The binder covers a stretch of β-strands and adjoining loops on the DUF6265 domain-containing protein from Flavilitoribacter nigricans, a surface that mixes aromatic, aliphatic and charged side chains. It is a 122-residue nanobody that makes contact mainly through CDR2 and CDR3. All structures and binding effects here are computed estimates that await experimental confirmation.

Target: MSRSERQRIGSMKYPHQKQTGLKNGVLATARPGWSGSEWCWKFSLLIWLGLFLSCSAAKTERLDFLTGTWKVSGKEQYEVWEKNGKRGFRGYAYRGTGAEQQITERLEIRLRNGRLVYEATVPDQNEGATIRFSLNEALTDRFSFENAQHDFPKKIQYRLLTADRIEVTVLGEAGKGFSYIQERE

Starting binder: QVQLQESGGGLVQAGGSLRLSCAAAGRPISSYDVGWFRQAPGKEREFVGTMSGLDGFTYYADSVKGRFIISRDNAKNTVYLQMNSLKPEDTAVYYCAAKDSGRFFGGRYDYWGQGTQVTVSS

Co-folded model of the target and the binder:
Amino acid sequence: MSRSERQRIGSMKYPHQKQTGLKNGVLATARPGWSGSEWCWKFSLLIWLGLFLSCSAAKTERLDFLTGTWKVSGKEQYEVWEKNGKRGFRGYAYRGTGAEQQITERLEIRLRNGRLVYEATVPDQNEGATIRFSLNEALTDRFSFENAQHDFPKKIQYRLLTADRIEVTVLGEAGKGFSYIQERE
Amino acid sequence: QVQLQESGGGLVQAGGSLRLSCAAAGRPISSYDVGWFRQAPGKEREFVGTMSGLDGFTYYADSVKGRFIISRDNAKNTVYLQMNSLKPEDTAVYYCAAKDSGRFFGGRYDYWGQGTQVTVSS
């Protein structure tokens, strides 16, 4: 009886400060790259409606690899992404199997004001508020979604290793954090 | 699935140190984010710190940062809370709790220990 009451008792608040620690600090070198925004502005408004739709699709298409189901290596934890129209992706994370599945995060990536934004909602964290992370478009070797105002994480990064393997890196203050591998199911 | 049991609580003088243990049974403790929480009489339970199951990264509440250290011994299936420079306001029942590992340390912790009392005398 008291066990279930203990399980309902959880921290409603996170402190503002974070512990910093250096993770295995291999960041892939930035590749000379492409930027969807540079392509968008070079088009004159020949077909202004069609150009806006094409520009949005080009920005989101860079993340098409993310669609599908990804399993955290060595764990029964999953992240699912699917396209949500031409302007983004909808996803969720869950743990467990069958009827005992528990959604742990609700996720979206959407275009906001010409920039891709990663949005996460974690039940029982931040009073259920959605936290937003904007894509750092200066990086070409990974997709780094950043929010300097959030205490932890400040960055969530996806790096494509192979068609079926991605590295997720989670960083806080002073670039400290951790990484893990997800494999396509 | 995982059962947690805290130990190591007791009475300690202000400025002293104490190490709590959170022993796990049933599943490897390294599969979980393991958090420490505390509840003082008449107060709501508060977050103390957590260790990521994904790679062992630790994160602490401001009130304990620099004084408390979380560590893990996978061979003993145990997570520790080393508490240094203890103050009377650290007096509380301390709980360890576990949830599946993730990129956020908040959310619901599904597995809880029974708690161990820590009393810091002035």
């Amino acid at each position: 009886m008291s066990r279930s009451e203990r399980q309902r008792i959880g921290s409603m608040k996170y402190p503002h400060q974070k512990q910093t620690g250096l993770k295995n600090g291999v960041l892939a070198t930035a590749r000379p790259g492409w930027s969807g925004s540079e392509w968008c502005w070079k088009f004159s408004l020949l077909i202004w409606l069609g150009l806006f739709l094409s520009c949005s699709a080009a920005k989101t298409e860079r993340l098409d690899f993310l669609t599908g189901t990804w399993k955290v290596s060595g764990k029964e934890q999953y992240e699912v992404w699917e396209k949500n129209g031409k302007r983004g992706f909808r996803g969720y994370a869950y743990r467990g199997t069958g009827a005992e599945q528990q959604i742990t995060e609700r996720l979206e990536i959407r275009l906001r004001n010409g920039r891709l934004v990663y949005e996460a909602t974690v039940p029982d964290q931040n009073e259920g508020a959605t936290i937003r992370f904007s894509l750092n478009e200066a990086l070409t070797d990974r997709f780094s979604f950043e929010n300097a105002q959030h205490d932890f994480p400040k960055k969530i990064q996806y790096r494509l290793l192979t068609a079926d393997r991605i590295e997720v890196t989670v960083l806080g203050e002073a670039g400290k954090g951790f990484s893990y591998i997800q494999e396509r199911e | 699935q995982v059962q947690l049991q805290e130990s190591g609580g007791g009475l300690v003088q202000a400025g002293g140190s104490l190490r709590l243990s959170c022993a796990a049974a049933g599943r490897p403790i390294s599969s979980y984010d393991v958090g420490w929480f505390r509840q003082a009489p008449g107060k709501e339970r508060e977050f103390v710190g957590t260790m990521s199951g994904l790679d062992g990264f630790t994160y602490y509440a401001d009130s304990v940062k620099g004084r408390f250290i979380i560590s893990r011994d996978n061979a003993k299936n145990t997570v520790y809370l080393q508490m240094n420079s203890l103050k009377p306001e650290d007096t509380a029942v301390y709980y360890c709790a576990a949830k599946d590992s993730g990129r956020f340390f908040g959310g619901r912790y599904d597995y809880w220990g029974q708690g161990t009392q820590v009393t810091v005398s002035s």

Numbering is sequential along each chain and follows no antibody scheme. Each round edits the incumbent, the best design up to that point, and is compared with it. Edited residues belong to the binder, and their contact partners to the target.

Round 1 tests G102L/G106H/G107Y in CDR3. G102 grazes F178, G106 grazes Q125, and G107 lies by D124 and Q125. Introducing these edits sharply lowers predicted affinity. No reliable pose emerges, perhaps because the loop needs the small size or flexibility of glycine.

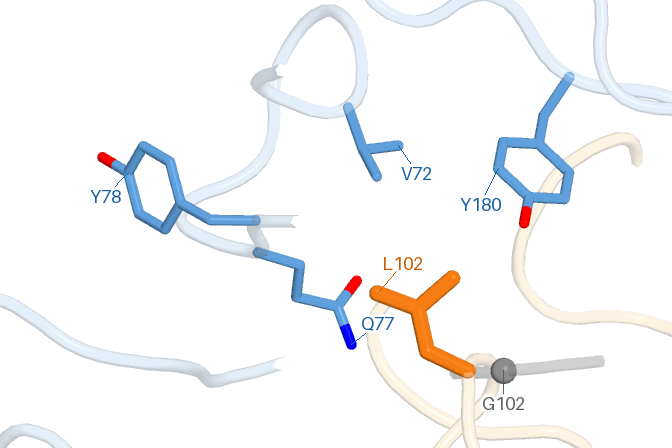
G102L near target V72, Q77, Y78 and Y180, with the old side chain gray, the new one orange and target residues blue. These views use one predicted model apiece and draw its polar contacts as dashes; the description keeps to bonds found in a majority of the models.

Round 2 tests Y59K/F104Y/F105A. Y59 hydrogen-bonds to D151 and, like F105, rests on F152, while F104 nestles among E105, A120, V122, F133, H150 and P153. The computed outcome is a strongly destabilized complex. The binder cannot be placed reliably; losing the rings against F152 and adding a hydroxyl to a largely nonpolar pocket could both contribute.

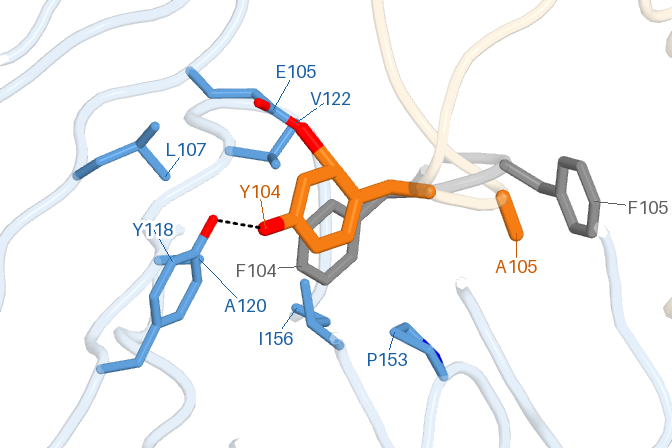
F104Y/F105A with target E105, L107, Y118, A120, V122 and P153.

Round 3 tests S101Q/R103I/Y111T. The S101 backbone hydrogen-bonds to Q77, and Y111 has no lasting contact. R103 forms a salt bridge with E79, touches E105 and V170, and hydrogen-bonds to Y118, Y158, Y180 and Q182. According to the model, the edits likely diminish binding. In a different pose, I103 lies against T104, E105 and V122, and Q101 and T111 make no steady contact. Losing the charge and hydrogen bonds of R103 is a plausible cause.

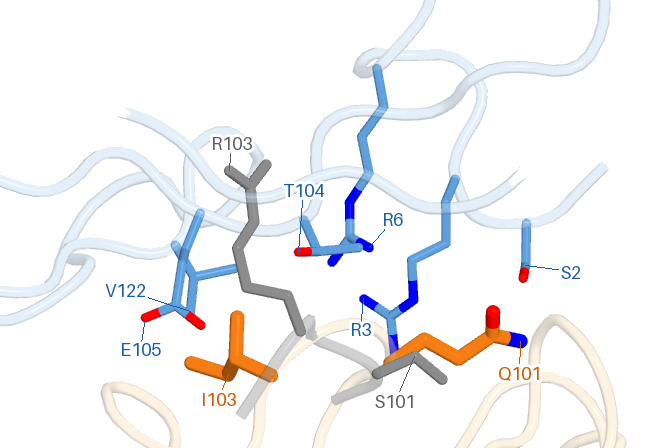
R103I/S101Q with target T104, E105 and V122, the old binder overlaid on the new pose.

Round 4 tests F57W/T58Q/Y59H in CDR2. F57 lies against F152, K176, G177 and F178, T58 has no stable partner, and Y59 engages D151 and F152. These substitutions greatly reduce predicted affinity. The pose is uncertain; tryptophan may be too bulky, or histidine too short to replace tyrosine.

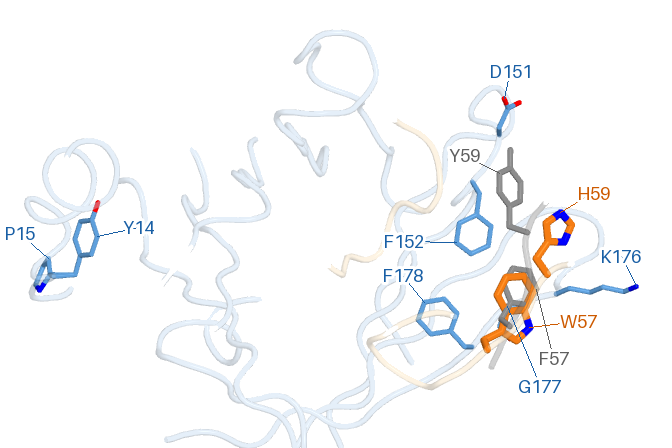
F57W/Y59H with target D151, F152, K176, G177 and F178.

Round 5 tests Y59S/R108L, changing the partner of D151 and F152 along with an arginine that brushes Q102 and D124. The modelled complex is much less stable. No dependable pose results, possibly because serine cannot supply the reach or ring surface of Y59.

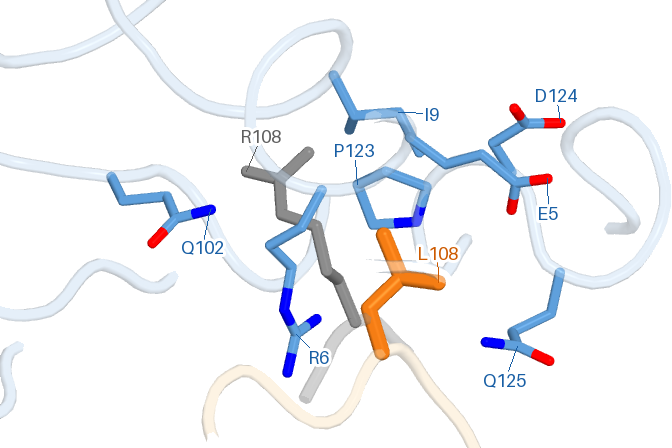
R108L with target Q102, P123, D124 and Q125.

Round 6 tests D55P/R108S. D55 rests against F178, and R108 lightly touches Q102 and D124. The model suggests that binding weakens. It finds no trustworthy pose, so strain from proline in CDR2 is only one possible reason.

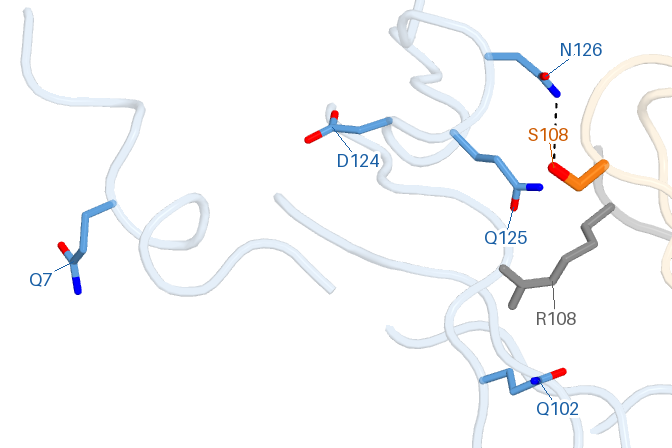
R108S with target Q102, D124, Q125 and N126.

Round 7 tests Y59N/F105W. Both original rings contact F152, and Y59 also bonds to D151. Introducing the pair cuts predicted affinity steeply. The placement is unresolved, but shrinking one ring position and enlarging the other may spoil the fit around F152.

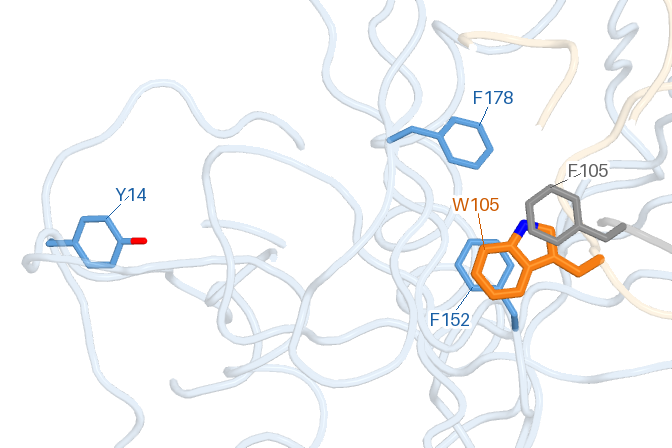
F105W with target Y14, F152 and F178.

Round 8 tests D55I/G102Y/Y109Q. D55 lies on F178, G102 skims it, and Y109 skims Q7. The predicted result is severe destabilization. No pose is well defined; as in round 1, a large residue at 102 may crowd the interface.

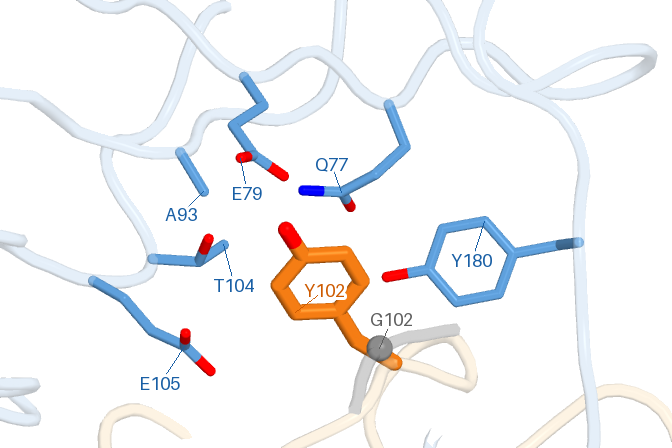
G102Y with target Q77, E79, E105 and Y180.

Round 9 tests L54F, at a CDR2 leucine that contacts K75, F178 and Y180. By the model's account, it likely enhances binding greatly, and this design becomes the incumbent. The pose shifts, and F54 keeps those partners while reaching V72. The broader ring probably fills this hydrophobic, aromatic patch more completely.

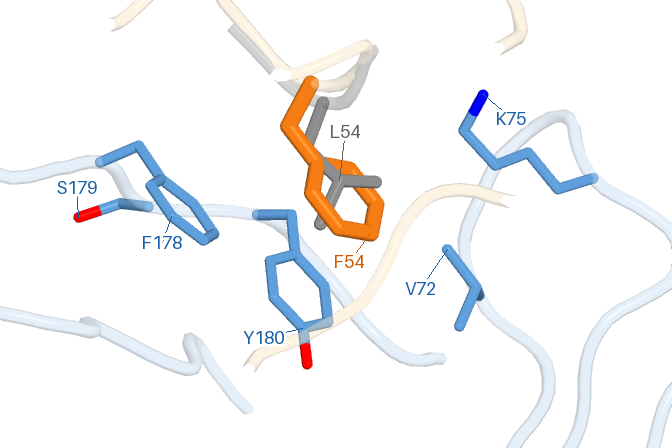
L54F with target V72, K75, F178 and Y180.

Round 10 tests D100G/R103K. D100 forms a salt bridge with R95. R103 pairs with E79, bonds to Y118, Y158, Y180 and Q182, and touches I156 and V170. Introducing these edits raises predicted affinity, and both are carried forward. In a shifted pose, G100 only grazes Q77 and R95. K103 gives up arginine's hydrogen bonds but forms salt bridges with both E79 and E105, adds a backbone hydrogen bond to E105, and retains I156 and V170. Lysine may fit better between the glutamates, although its effect cannot be separated from that of D100G.

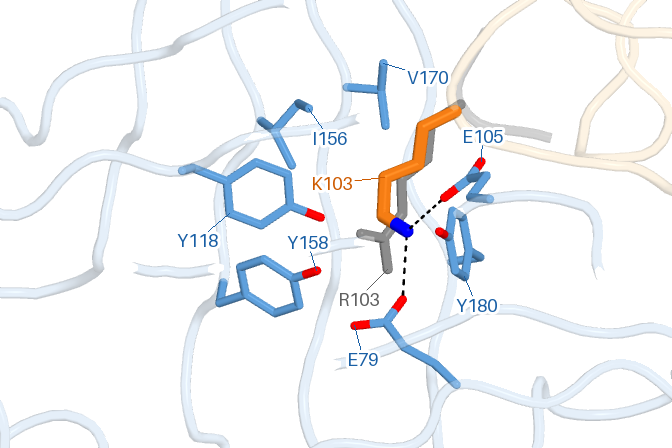
R103K with target E79, E105, Y118, I156, Y158, V170 and Y180.

Round 11 tests K103N/F104W. K103 bridges E79 and E105, and F104 fills the pocket lined by A120, V122, F133, H150, P153 and I156. The computed complex is heavily destabilized. The binder docks differently, with N103 just brushing E105 and W104 lying on Y180. Asparagine lacks the charge, and tryptophan may be too large for the pocket.

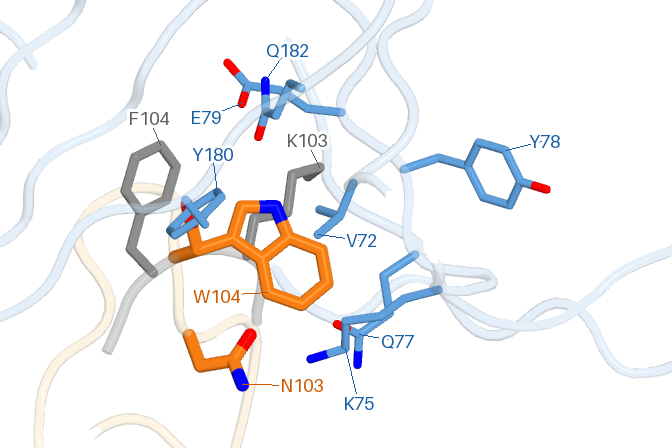
F104W/K103N with target E79 and Y180, the old binder overlaid on the new pose.

Round 12 tests G100R/F105Y. G100 lightly touches Q77 and R95, and F105 contacts F152 and F178. The model indicates much weaker binding. The pose shifts, bringing R100 against R95, Q102 and T104, while Y105 trades F178 for P15. Repulsion between R100 and R95 is a likely contributor.

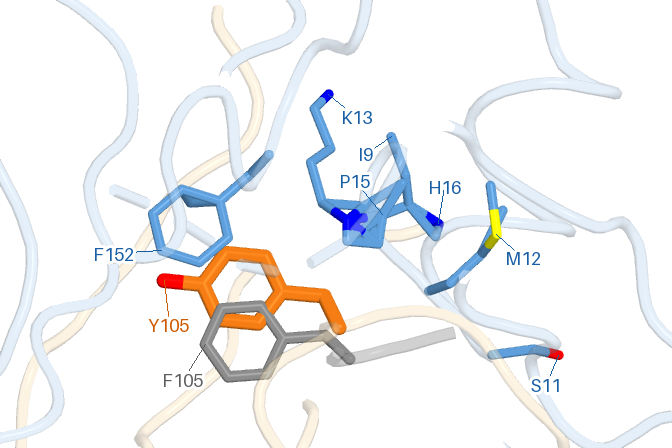
F105Y with target P15 and F152.

Round 13 tests S52T/G107A. S52 rests on F178, and G107 skims V122, P123 and D124. Together the edits lower predicted affinity substantially. T52 keeps F178, and A107 still skims V122 and P123. Elsewhere, binder D110 gains a salt bridge with R95 and F104 loses H150. These modest changes do not explain so large a drop.

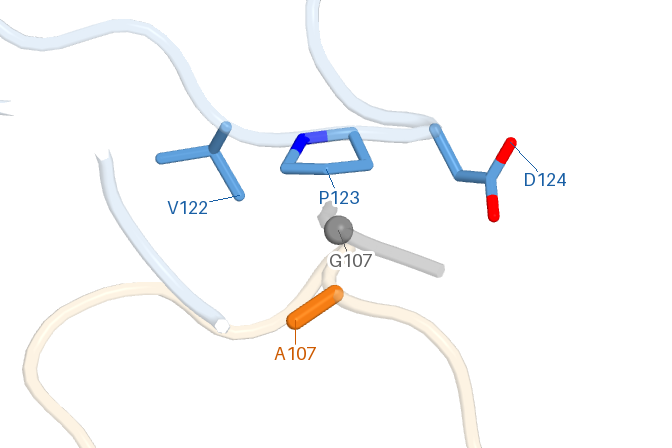
G107A with target V122, P123 and D124.

Round 14 tests G107R alone, at the same glycine beside V122, P123 and D124. The predicted outcome is a less stable complex. R107 merely brushes V122. Together with the tyrosine and alanine variants, this suggests that the loop favors glycine's compactness or backbone freedom here.

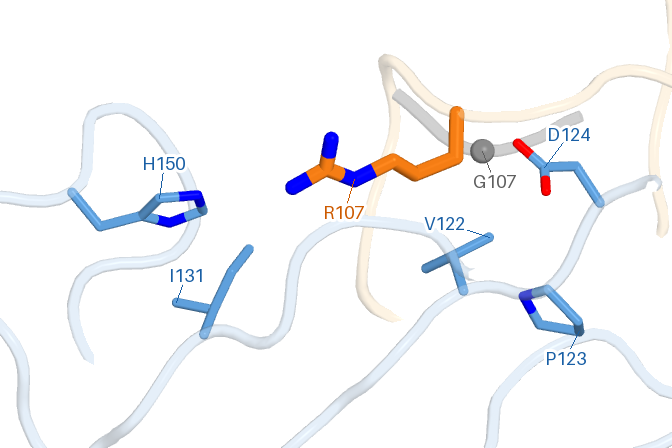
G107R with target V122, P123, D124, I131 and H150.

Round 15 tests S31T, at a CDR1 serine that grazes K75 and Q77. According to the model, it likely has little effect on binding, and the incumbent stays. T31 makes the same faint contacts, so its extra methyl apparently adds little.

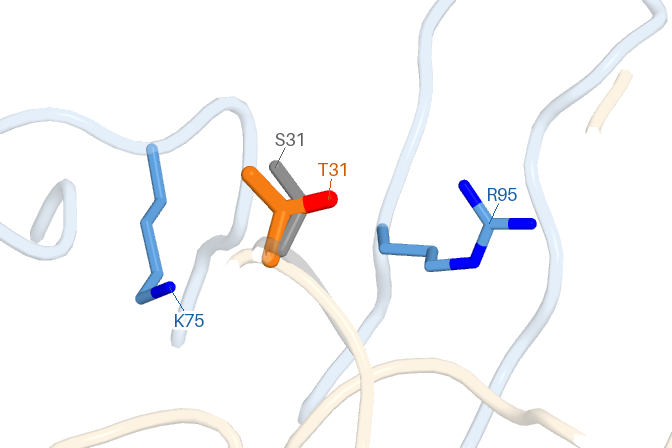
S31T with target K75 and R95.

Round 16 tests F57D/R108L. F57 lies against F152, K176, G177 and F178, and R108 shares a backbone hydrogen bond with P123. Introducing the pair lowers predicted affinity. In a different pose, D57 forms a salt bridge with K75, and L108 contacts I131, F133, H150 and P153. These gains probably fail to offset the original packing, including that of the F57 ring.

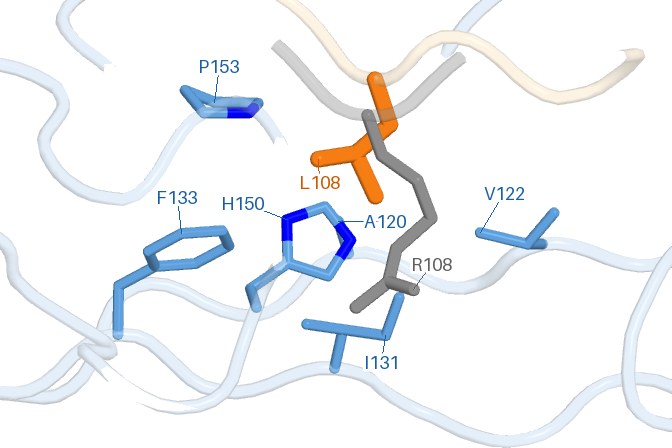
R108L with target I131, F133, H150 and P153, the old binder overlaid on the new pose.

Round 17 tests D55G/F57Y/S101A. D55 touches F178, F57 spans F152 and K176 through F178, and the S101 backbone bonds to Q77. The computed complex is more stable, and all three edits are kept. G55 has no lasting contact, while Y57 and A101 preserve their predecessors' interactions. Binder Y59 now also packs against D151, and D110 gains a salt bridge with R95. Removing an acid from beside F178 may help, but no edit is isolated.

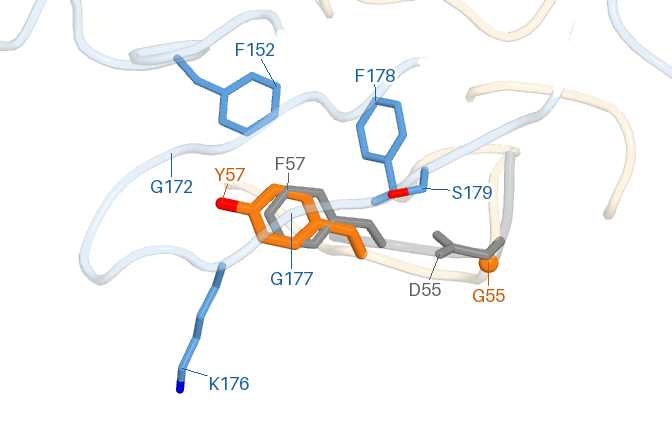
F57Y/D55G with target F152, G172, K176, G177 and F178.

The best design overall carries L54F/D55G/F57Y/D100G/S101A/R103K. It is predicted to bind far better than the starting binder, with a confidently modelled interface.

Final binder: QVQLQESGGGLVQAGGSLRLSCAAAGRPISSYDVGWFRQAPGKEREFVGTMSGFGGYTYYADSVKGRFIISRDNAKNTVYLQMNSLKPEDTAVYYCAAKGAGKFFGGRYDYWGQGTQVTVSS

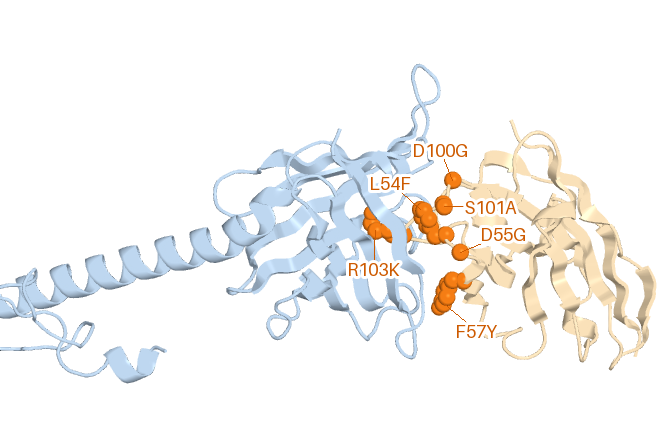
The final complex, with the target pale blue, the binder pale orange and side chains that differ from the start as orange spheres.

The predictions favor aromatic rings over the target's hydrophobic patches. Phenylalanine at binder position 54, the only gain traced to a single edit, covers V72, K75, F178 and Y180. Y57, Y59 and F105 gather around target F152, with Y59 also hydrogen-bonding to D151, and F104 fills the pocket around A120, V122, F133 and P153. Position 103 appears to need a positive charge, with lysine reaching target E79 and E105, while binder D110 pairs with target R95. Small residues suit 55, 100 and 101, and glycine is favored at 107 and probably at 102.

The predictions disfavor a neutral residue at 103, arginine at 100 near target R95, an acid at 57, and replacement of Y59, F104 or F105. These cautions all come from combined edits, so the share of each position remains uncertain.